# Side-chain replacements in a minibinder against dynein light chain

The target was a dynein light chain from Cupressales, the conifer order that includes cypresses.

Target sequence, possibly one domain of the protein: MDVDSCIHIQDNVVKKEQEEQRKKSMAVMRMKAVDVNIAALAAVLRVKVKMAAMPPLMQAQAFRCARKTLDAMDRKPAKSSSFRLALALKQEFDECYGPAWHCIAGRSFGSFVTHSFGGFLYFSLDNLSILLFKTTVQLVQ

Starting minibinder, 89 residues: MKSVEVEVLDKNGKVLFRFGFSFKDDSDDEEVYNVILQHLASYLAFNIAEDLAEIFKKLVKSDKDKEIRKEIKKAAKKYNLIIKFKDEN

Predicted starting complex, target first:
Amino acid sequence: MDVDSCIHIQDNVVKKEQEEQRKKSMAVMRMKAVDVNIAALAAVLRVKVKMAAMPPLMQAQAFRCARKTLDAMDRKPAKSSSFRLALALKQEFDECYGPAWHCIAGRSFGSFVTHSFGGFLYFSLDNLSILLFKTTVQLVQ
Amino acid sequence: MKSVEVEVLDKNGKVLFRFGFSFKDDSDDEEVYNVILQHLASYLAFNIAEDLAEIFKKLVKSDKDKEIRKEIKKAAKKYNLIIKFKDEN
Repeated sequence: MDVDSCIHIQDNVVKKEQEEQRKKSMAVMRMKAVDVNIAALAAVLRVKVKMAAMPPLMQAQAFRCARKTLDAMDRKPAKSSSFRLALALKQEFDECYGPAWHCIAGRSFGSFVTHSFGGFLYFSLDNLSILLFKTTVQLVQ
Repeated sequence: MKSVEVEVLDKNGKVLFRFGFSFKDDSDDEEVYNVILQHLASYLAFNIAEDLAEIFKKLVKSDKDKEIRKEIKKAAKKYNLIIKFKDEN
């Protein structure tokens, strides 16, 4: 019943080893189920994947976050909607996976970027291209 | 095709990060600098990124690339950042 689009594989685990082992087993099963369904999820959310070097669970999180964020904007006409989408994705991934994530959203652009292993996703929603990737650069405070 | 390459330095001249983008020749300046601002903001702490985004959003309506760049540099100076565009030697 509770289909949470924000899957927290990093959920804090109580230090009781018996409960931790049970939770880890359930998390592995959820990861396998998400892996099987990533193509179906992309189709349901009308996402077209252009290039991915990212675990399927993280891809699913990006697709859900992008769709949710973009659909919320359609109810509030705002300039720089792509800027807010890019920032929302970057912030979610920094929180869930640690910095430094980068996201660019636009109708057409080219880029030259370097990314960490497993931290690159290039996809589209509707007419918007979205590039999400991780680097080892420290955030400037 | 046109490219924009950006280098961001601290006040001591140390390069903090750099990036570049290519755009179609018919891309307008609003699209170009929106992408540049999104990427610039992704390297910065959230409060700095929001402040720069609001300032630049108001200014991107300028017809002149040079004026947009000048305002980007001015806003970044507030946070002790020096921004260089590669083509401005």

The site on the target combined a helical face from Ser82 to Gln91, strand residues including His102 to Gly106 and Phe133, and loop segments at Lys79 to Ser80, Arg107 to Phe112 and Val137 to Gln141. The binder met it mainly with its second strand and first two helices.

All structures and binding outcomes here came from computation, not experiment. Each mutant was made from the best design so far, the incumbent, and compared with it. Replacements were always in the binder.

## Glutamine 38 to isoleucine, phenylalanine 46 to threonine

This double mutant was predicted to bind far more weakly and had no reliable pose. Gln38, in the first helix, had hydrogen-bonded to target Ser82 and the Ala105 backbone while resting against Phe83 and Ala86. Phe46, in the second helix, had covered target Leu87 and Gln91. Isoleucine cannot make side-chain hydrogen bonds and threonine offers little nonpolar surface, so either could have been responsible.

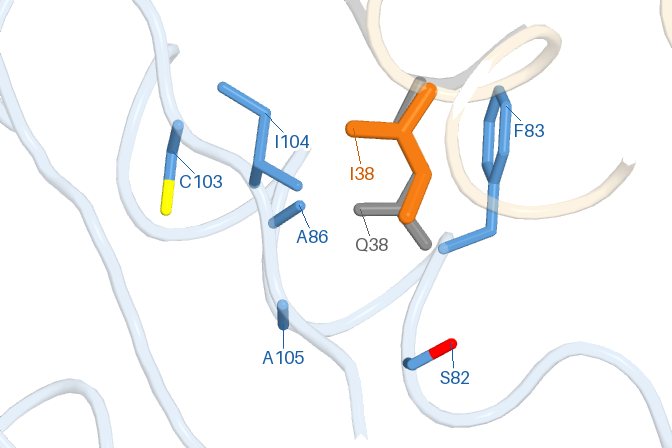
Glutamine 38 to isoleucine, overlaid on the earlier pose near target Ser82, Phe83 and Ala105, with the old side chain gray, the new one orange and target residues blue. Only one of the repeated predictions is pictured each time, with dashes for its possible hydrogen bonds; the description keeps to bonds found in a majority of the models.

## Glutamate 31 to leucine

Computed binding fell sharply with leucine at this first-helix position, and the mutant could not be placed with confidence. Glu31 had only grazed target Ser108, which did not explain so large a loss. Its negative charge may have suited the loop containing target Arg107.

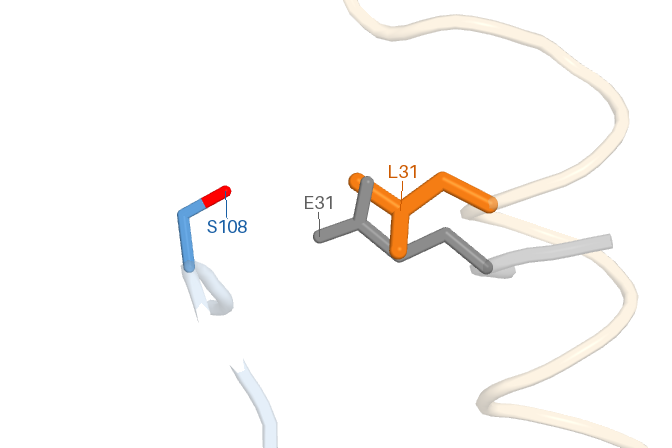
Glutamate 31 to leucine, overlaid on the earlier pose beside target Ser108.

## Glutamate 31 to arginine, valine 35 to asparagine

These first-helix replacements came out far behind in the prediction, with no dependable binding mode. Arginine reversed the charge near the target's Arg107 loop, while asparagine put a polar amide where Val35 had lain against target Ile104. Both were plausible liabilities, but their effects could not be separated.

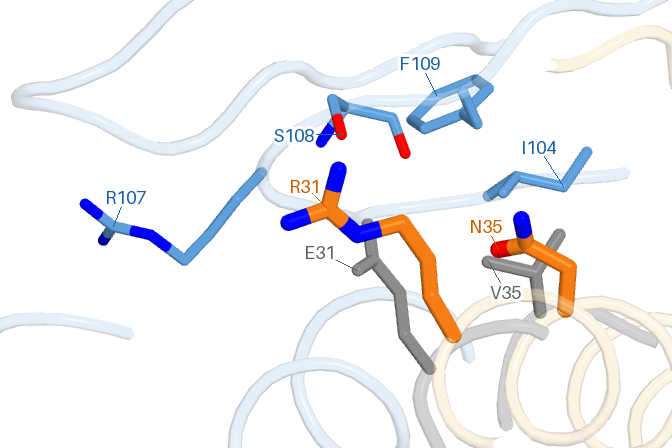
Glutamate 31 to arginine and valine 35 to asparagine, overlaid on the earlier pose near target Ile104 and Arg107 to Phe109.

## Phenylalanine 23 to valine, alanine 41 to aspartate

Predicted binding was about unchanged for this pair, and the starting design remained the incumbent. In the second strand, Phe23 had leaned on target Phe109, whereas valine just brushed Ser108. In the first helix, Ala41 had touched target Phe83, but aspartate found no stable partner.

The pose shifted. Binder Phe21 left target Ile104 and Ser111, and binder Asn34 lost its bond to Ser82. New interactions may have compensated: binder Glu5 and Gly20 engaged target Phe112, and binder Ser22 added a bond to the Gly110 backbone.

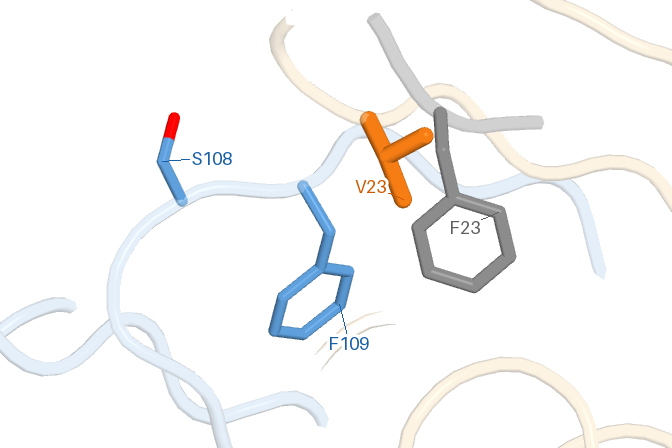
Phenylalanine 23 to valine, beside target Ser108 and Phe109.

## Alanine 41 to valine, lysine 57 to asparagine

By the model, this mutant was much less likely to bind, and its placement was uncertain. A branched valine may have crowded target Phe83, against which Ala41 had fitted. Asparagine removed a second-helix positive charge close to target Arg84, which might have been expected to help. Neither replacement was tested alone.

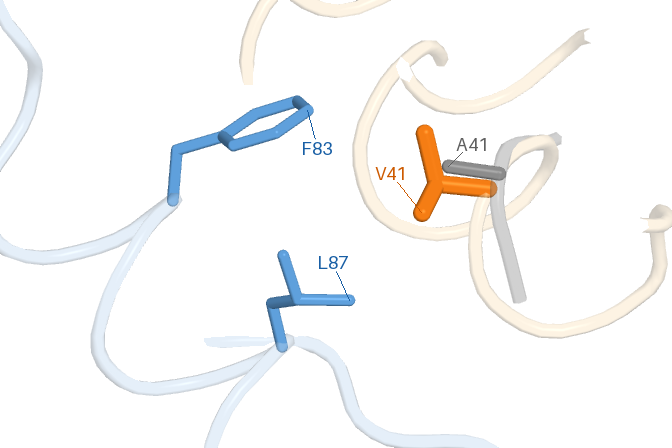
Alanine 41 to valine, near target Phe83 and Leu87.

## Phenylalanine 21 to leucine, alanine 53 to methionine

This combination gave a large predicted gain and became the incumbent. In the second helix, Ala53 had reached only target Phe83, but the long, flexible methionine extended across Phe83, Arg84 and Leu87. In the second strand, Phe21 had packed against target Ile104 and Ser111, whereas leucine touched that region only lightly.

Around these positions, binder Gly20 and Phe56 gained backbone hydrogen bonds to target Ser111 and Lys79 respectively, and binder Lys57 settled against Ser80. Binder His39 lost contact with target His102, and binder Glu54 lost its salt bridge to Arg84. Methionine may have filled a gap while leucine let the strand seat better, but the credit belonged to the pair.

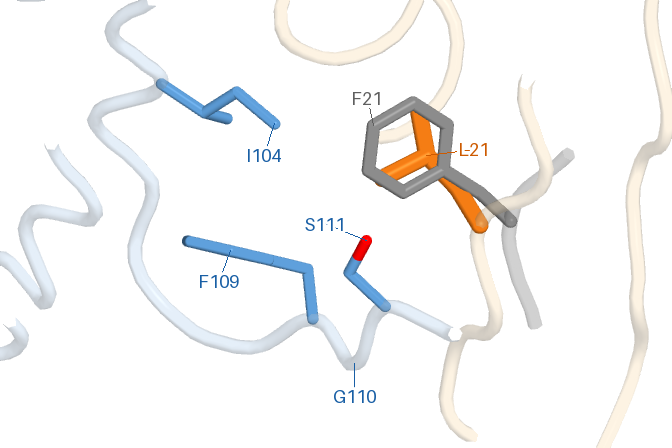
Phenylalanine 21 to leucine, among target Ile104, Phe109, Gly110 and Ser111.

## Asparagine 34 to aspartate

Aspartate at this first-helix position produced a large predicted loss. It kept the hydrogen bond that Asn34 had made to target Ser82, although binder Glu30 lost contact with target Lys79. The contacts explained little. Possibly the added charge was costly to bury, or sat badly one turn from the binder's Glu30 and Glu31.

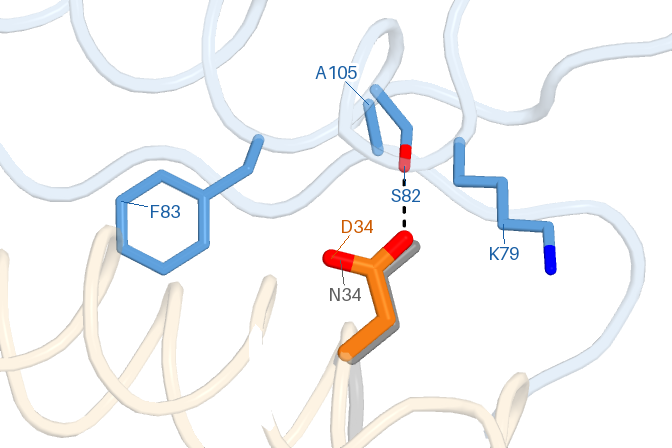
Asparagine 34 to aspartate, near target Lys79, Ser82 and Phe83.

## Glutamate 31 to glutamine, lysine 57 to arginine

Computed binding went down steeply with these two replacements. Glutamine preserved the hydrogen bond that Glu31 by then made to the target's Arg107 backbone, but lacked its charge. Arginine gave up Lys57's packing on target Ser80 and barely reached Lys79.

Binder Leu37, Gln38 and Phe46 lost contact with target Phe83, Ala86 and Gln91 respectively. This loosening along the target helix may have outweighed new contacts with Ile104, Phe112 and Gln141, though it could not be assigned to either replacement.

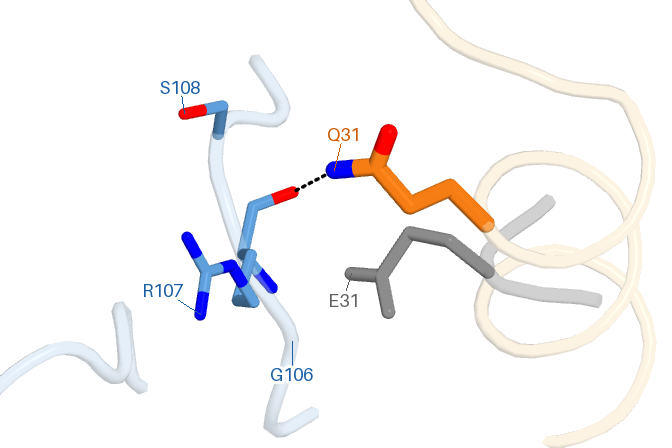
Glutamate 31 to glutamine, beside target Gly106, Arg107 and Ser108.

## Histidine 39 to asparagine

This first-helix mutant was predicted to bind much more weakly. His39 had spanned target Ile104 and Phe133, while the smaller asparagine reached only Ile104. The backbone bonds from binder Gly20 and Phe56 also disappeared, although binder Glu31 gained a bond to the target's Ser108 backbone. The ring probably helped seat the helix on this nonpolar patch.

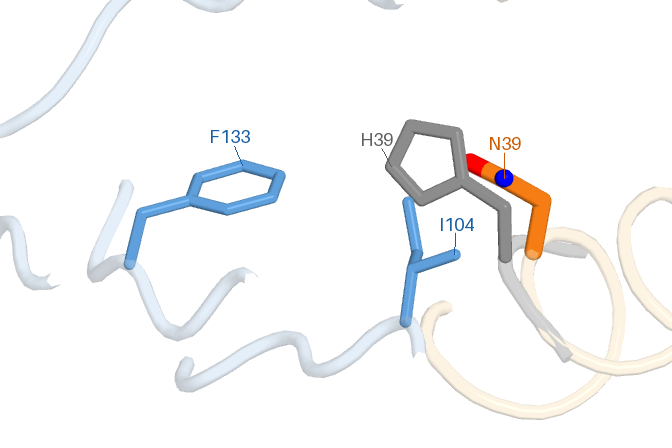
Histidine 39 to asparagine, against target Ile104 and Phe133.

## Methionine 53 to tyrosine

Tyrosine left the design far behind in the prediction. It retained methionine's contacts with target Phe83 and Arg84 but exchanged Leu87 for Ser80. Binder Phe56 lost its bond to target Lys79, and binder Lys57 came off Ser80. The rigid ring may have wedged the end of the second helix away from that loop.

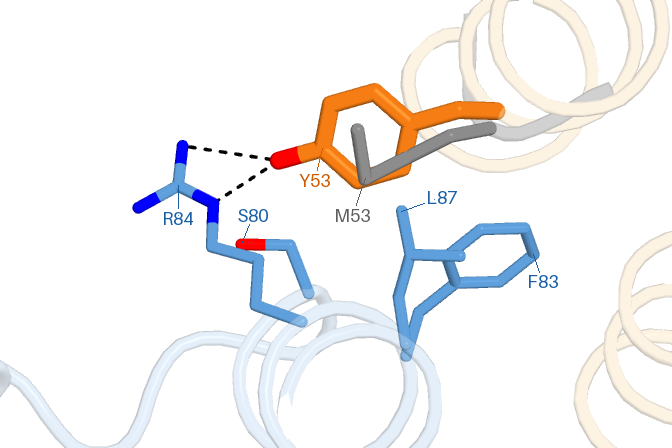
Methionine 53 to tyrosine, among target Ser80, Phe83, Arg84 and Leu87.

## Phenylalanine 17 to alanine, phenylalanine 23 to histidine

A large predicted loss followed these second-strand replacements, and no convincing pose emerged. Phe17 had rested on target Val140 and Phe23 on target Phe109. Alanine removed one ring and histidine made the other more polar, probably weakening nonpolar packing at both ends of the strand. Their separate costs remained unknown.

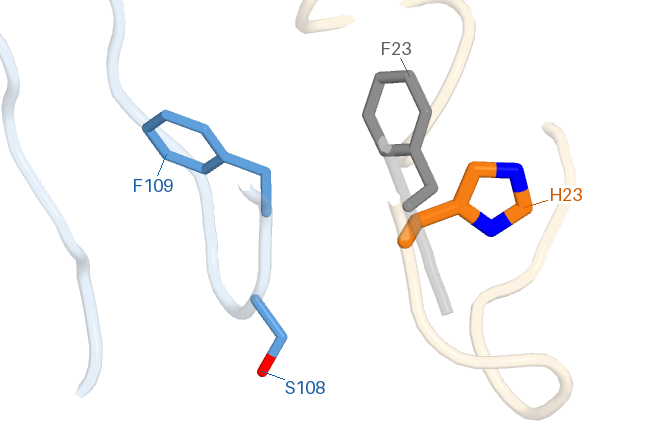
Phenylalanine 23 to histidine, near target Ser108 and Phe109.

## Lysine 57 to glutamate

With this charge reversal, the mutant was predicted to bind more tightly, and it became the incumbent. Glutamate kept lysine's packing on target Ser80, added a hydrogen bond to it and formed a salt bridge with target Arg84. Binder Ile48 also met target Gln141. An acid probably suited this surface, flanked by Lys79 and Arg84, better than another positive charge.

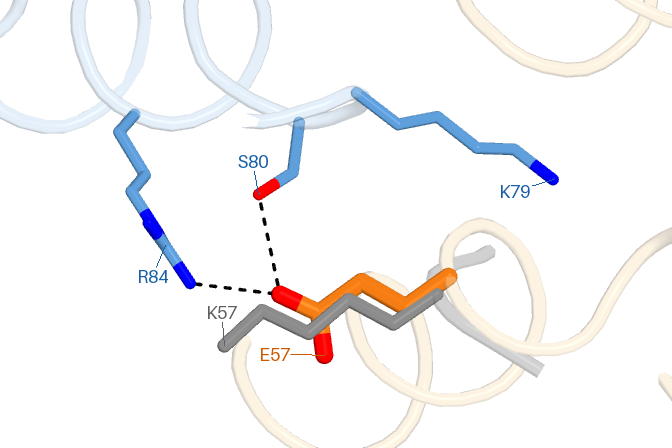
Lysine 57 to glutamate, near target Lys79, Ser80 and Arg84.

## Glutamate 31 to lysine, isoleucine 48 to valine

The model rated this pair much less likely to bind and found no trustworthy pose. In the incumbent, Glu31 had packed against target Arg107, bonded to its backbone and formed a salt bridge with it, so lysine probably introduced repulsion. Valine shortened a second-helix side chain that had touched target Gln141. The charge explanation fitted every mutant at position 31, although only leucine had been tried alone.

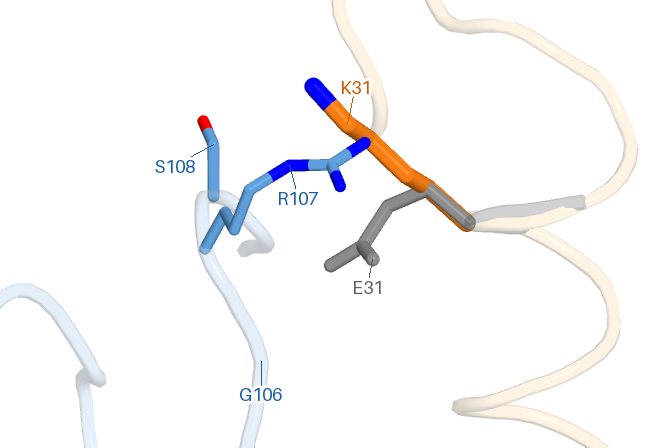
Glutamate 31 to lysine, overlaid on the earlier pose beside target Gly106, Arg107 and Ser108.

## Phenylalanine 56 to glutamate

Computed binding dropped heavily with glutamate at this second-helix position. It still touched target Lys79, Ser80 and Phe83, but Phe56's backbone bond to Lys79 was gone. Binder Glu31 switched its backbone partner from target Arg107 to Ser108, and binder Ile48 left Gln141. Despite the nearby lysine, a carboxylate was probably a poor substitute for a ring beside Phe83.

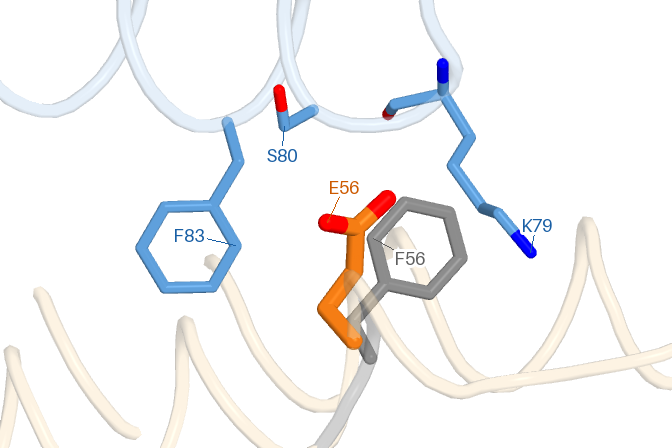
Phenylalanine 56 to glutamate, against target Lys79, Ser80 and Phe83.

## Glutamine 38 to phenylalanine

This mutant came out far behind in the prediction and could not be positioned reliably. Gln38 had fitted against target Phe83 and Ala86 while bonding to the Ala105 backbone. Phenylalanine, like the earlier isoleucine, could not supply that bond, suggesting that the position needed a polar tip. The ring's bulk may have added to the cost.

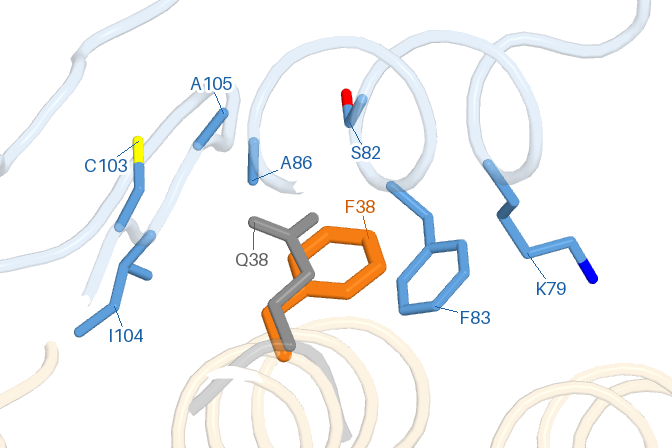
Glutamine 38 to phenylalanine, near target Ser82, Phe83, Ala86 and Ala105.

## Lysine 24 to proline

Proline in the loop after the second strand brought a predicted gain and was kept. Lys24 had only skimmed target Ser108, whereas proline packed against it. Binder Glu57 gained a backbone bond to target Lys79, while binder Glu31 lost its salt bridge to Arg107 and binder Ile48 left Gln141. Proline may have stiffened the loop in a useful shape, and removing a positive charge near Arg107 may also have helped.

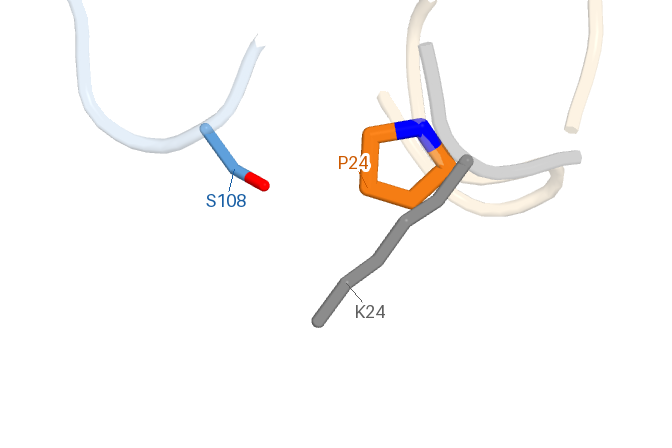
Lysine 24 to proline, beside target Ser108.

## The final design

The best design carried phenylalanine 21 to leucine, lysine 24 to proline, alanine 53 to methionine and lysine 57 to glutamate. It was predicted to bind far more tightly than the starting design, with a confidently modelled interface.

Final sequence: MKSVEVEVLDKNGKVLFRFGLSFPDDSDDEEVYNVILQHLASYLAFNIAEDLMEIFEKLVKSDKDKEIRKEIKKAAKKYNLIIKFKDEN

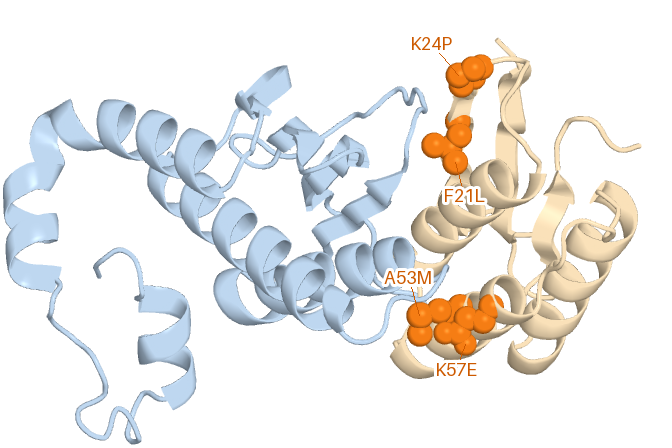
The final complex, with the target pale blue, the binder pale orange and side chains that differ from the start as orange spheres.

## What this target wanted from a binder

At the center, the predictions favored a first helix with neutral polar groups: Asn34 at target Ser82, Gln38 reaching the Ala105 backbone, and the His39 ring over Ile104 and Phe133. They also favored covering target Phe83, with flexible Met53 and aromatic Phe56 joining Leu37 and Ala41. The evidence for Met53 over alanine came only alongside Leu21.

At the edges, they favored acids facing basic residues, with Glu57 near target Arg84 and Glu31 near Arg107, although the latter salt bridge itself appeared dispensable. Compact Pro24 suited target Ser108. Backbone bonds from binder Ser22 to target Gly110, and from Tyr43 and Ala45 to Val140, persisted from start to finish, as did Phe17's packing on Val140.

The predictions argued against a nonpolar residue at binder position 38, shrinking His39, tyrosine at 53 and removing the acid at 31. Added negative charge was favored only selectively: it helped at 57, but brought large predicted losses at 34 and 56.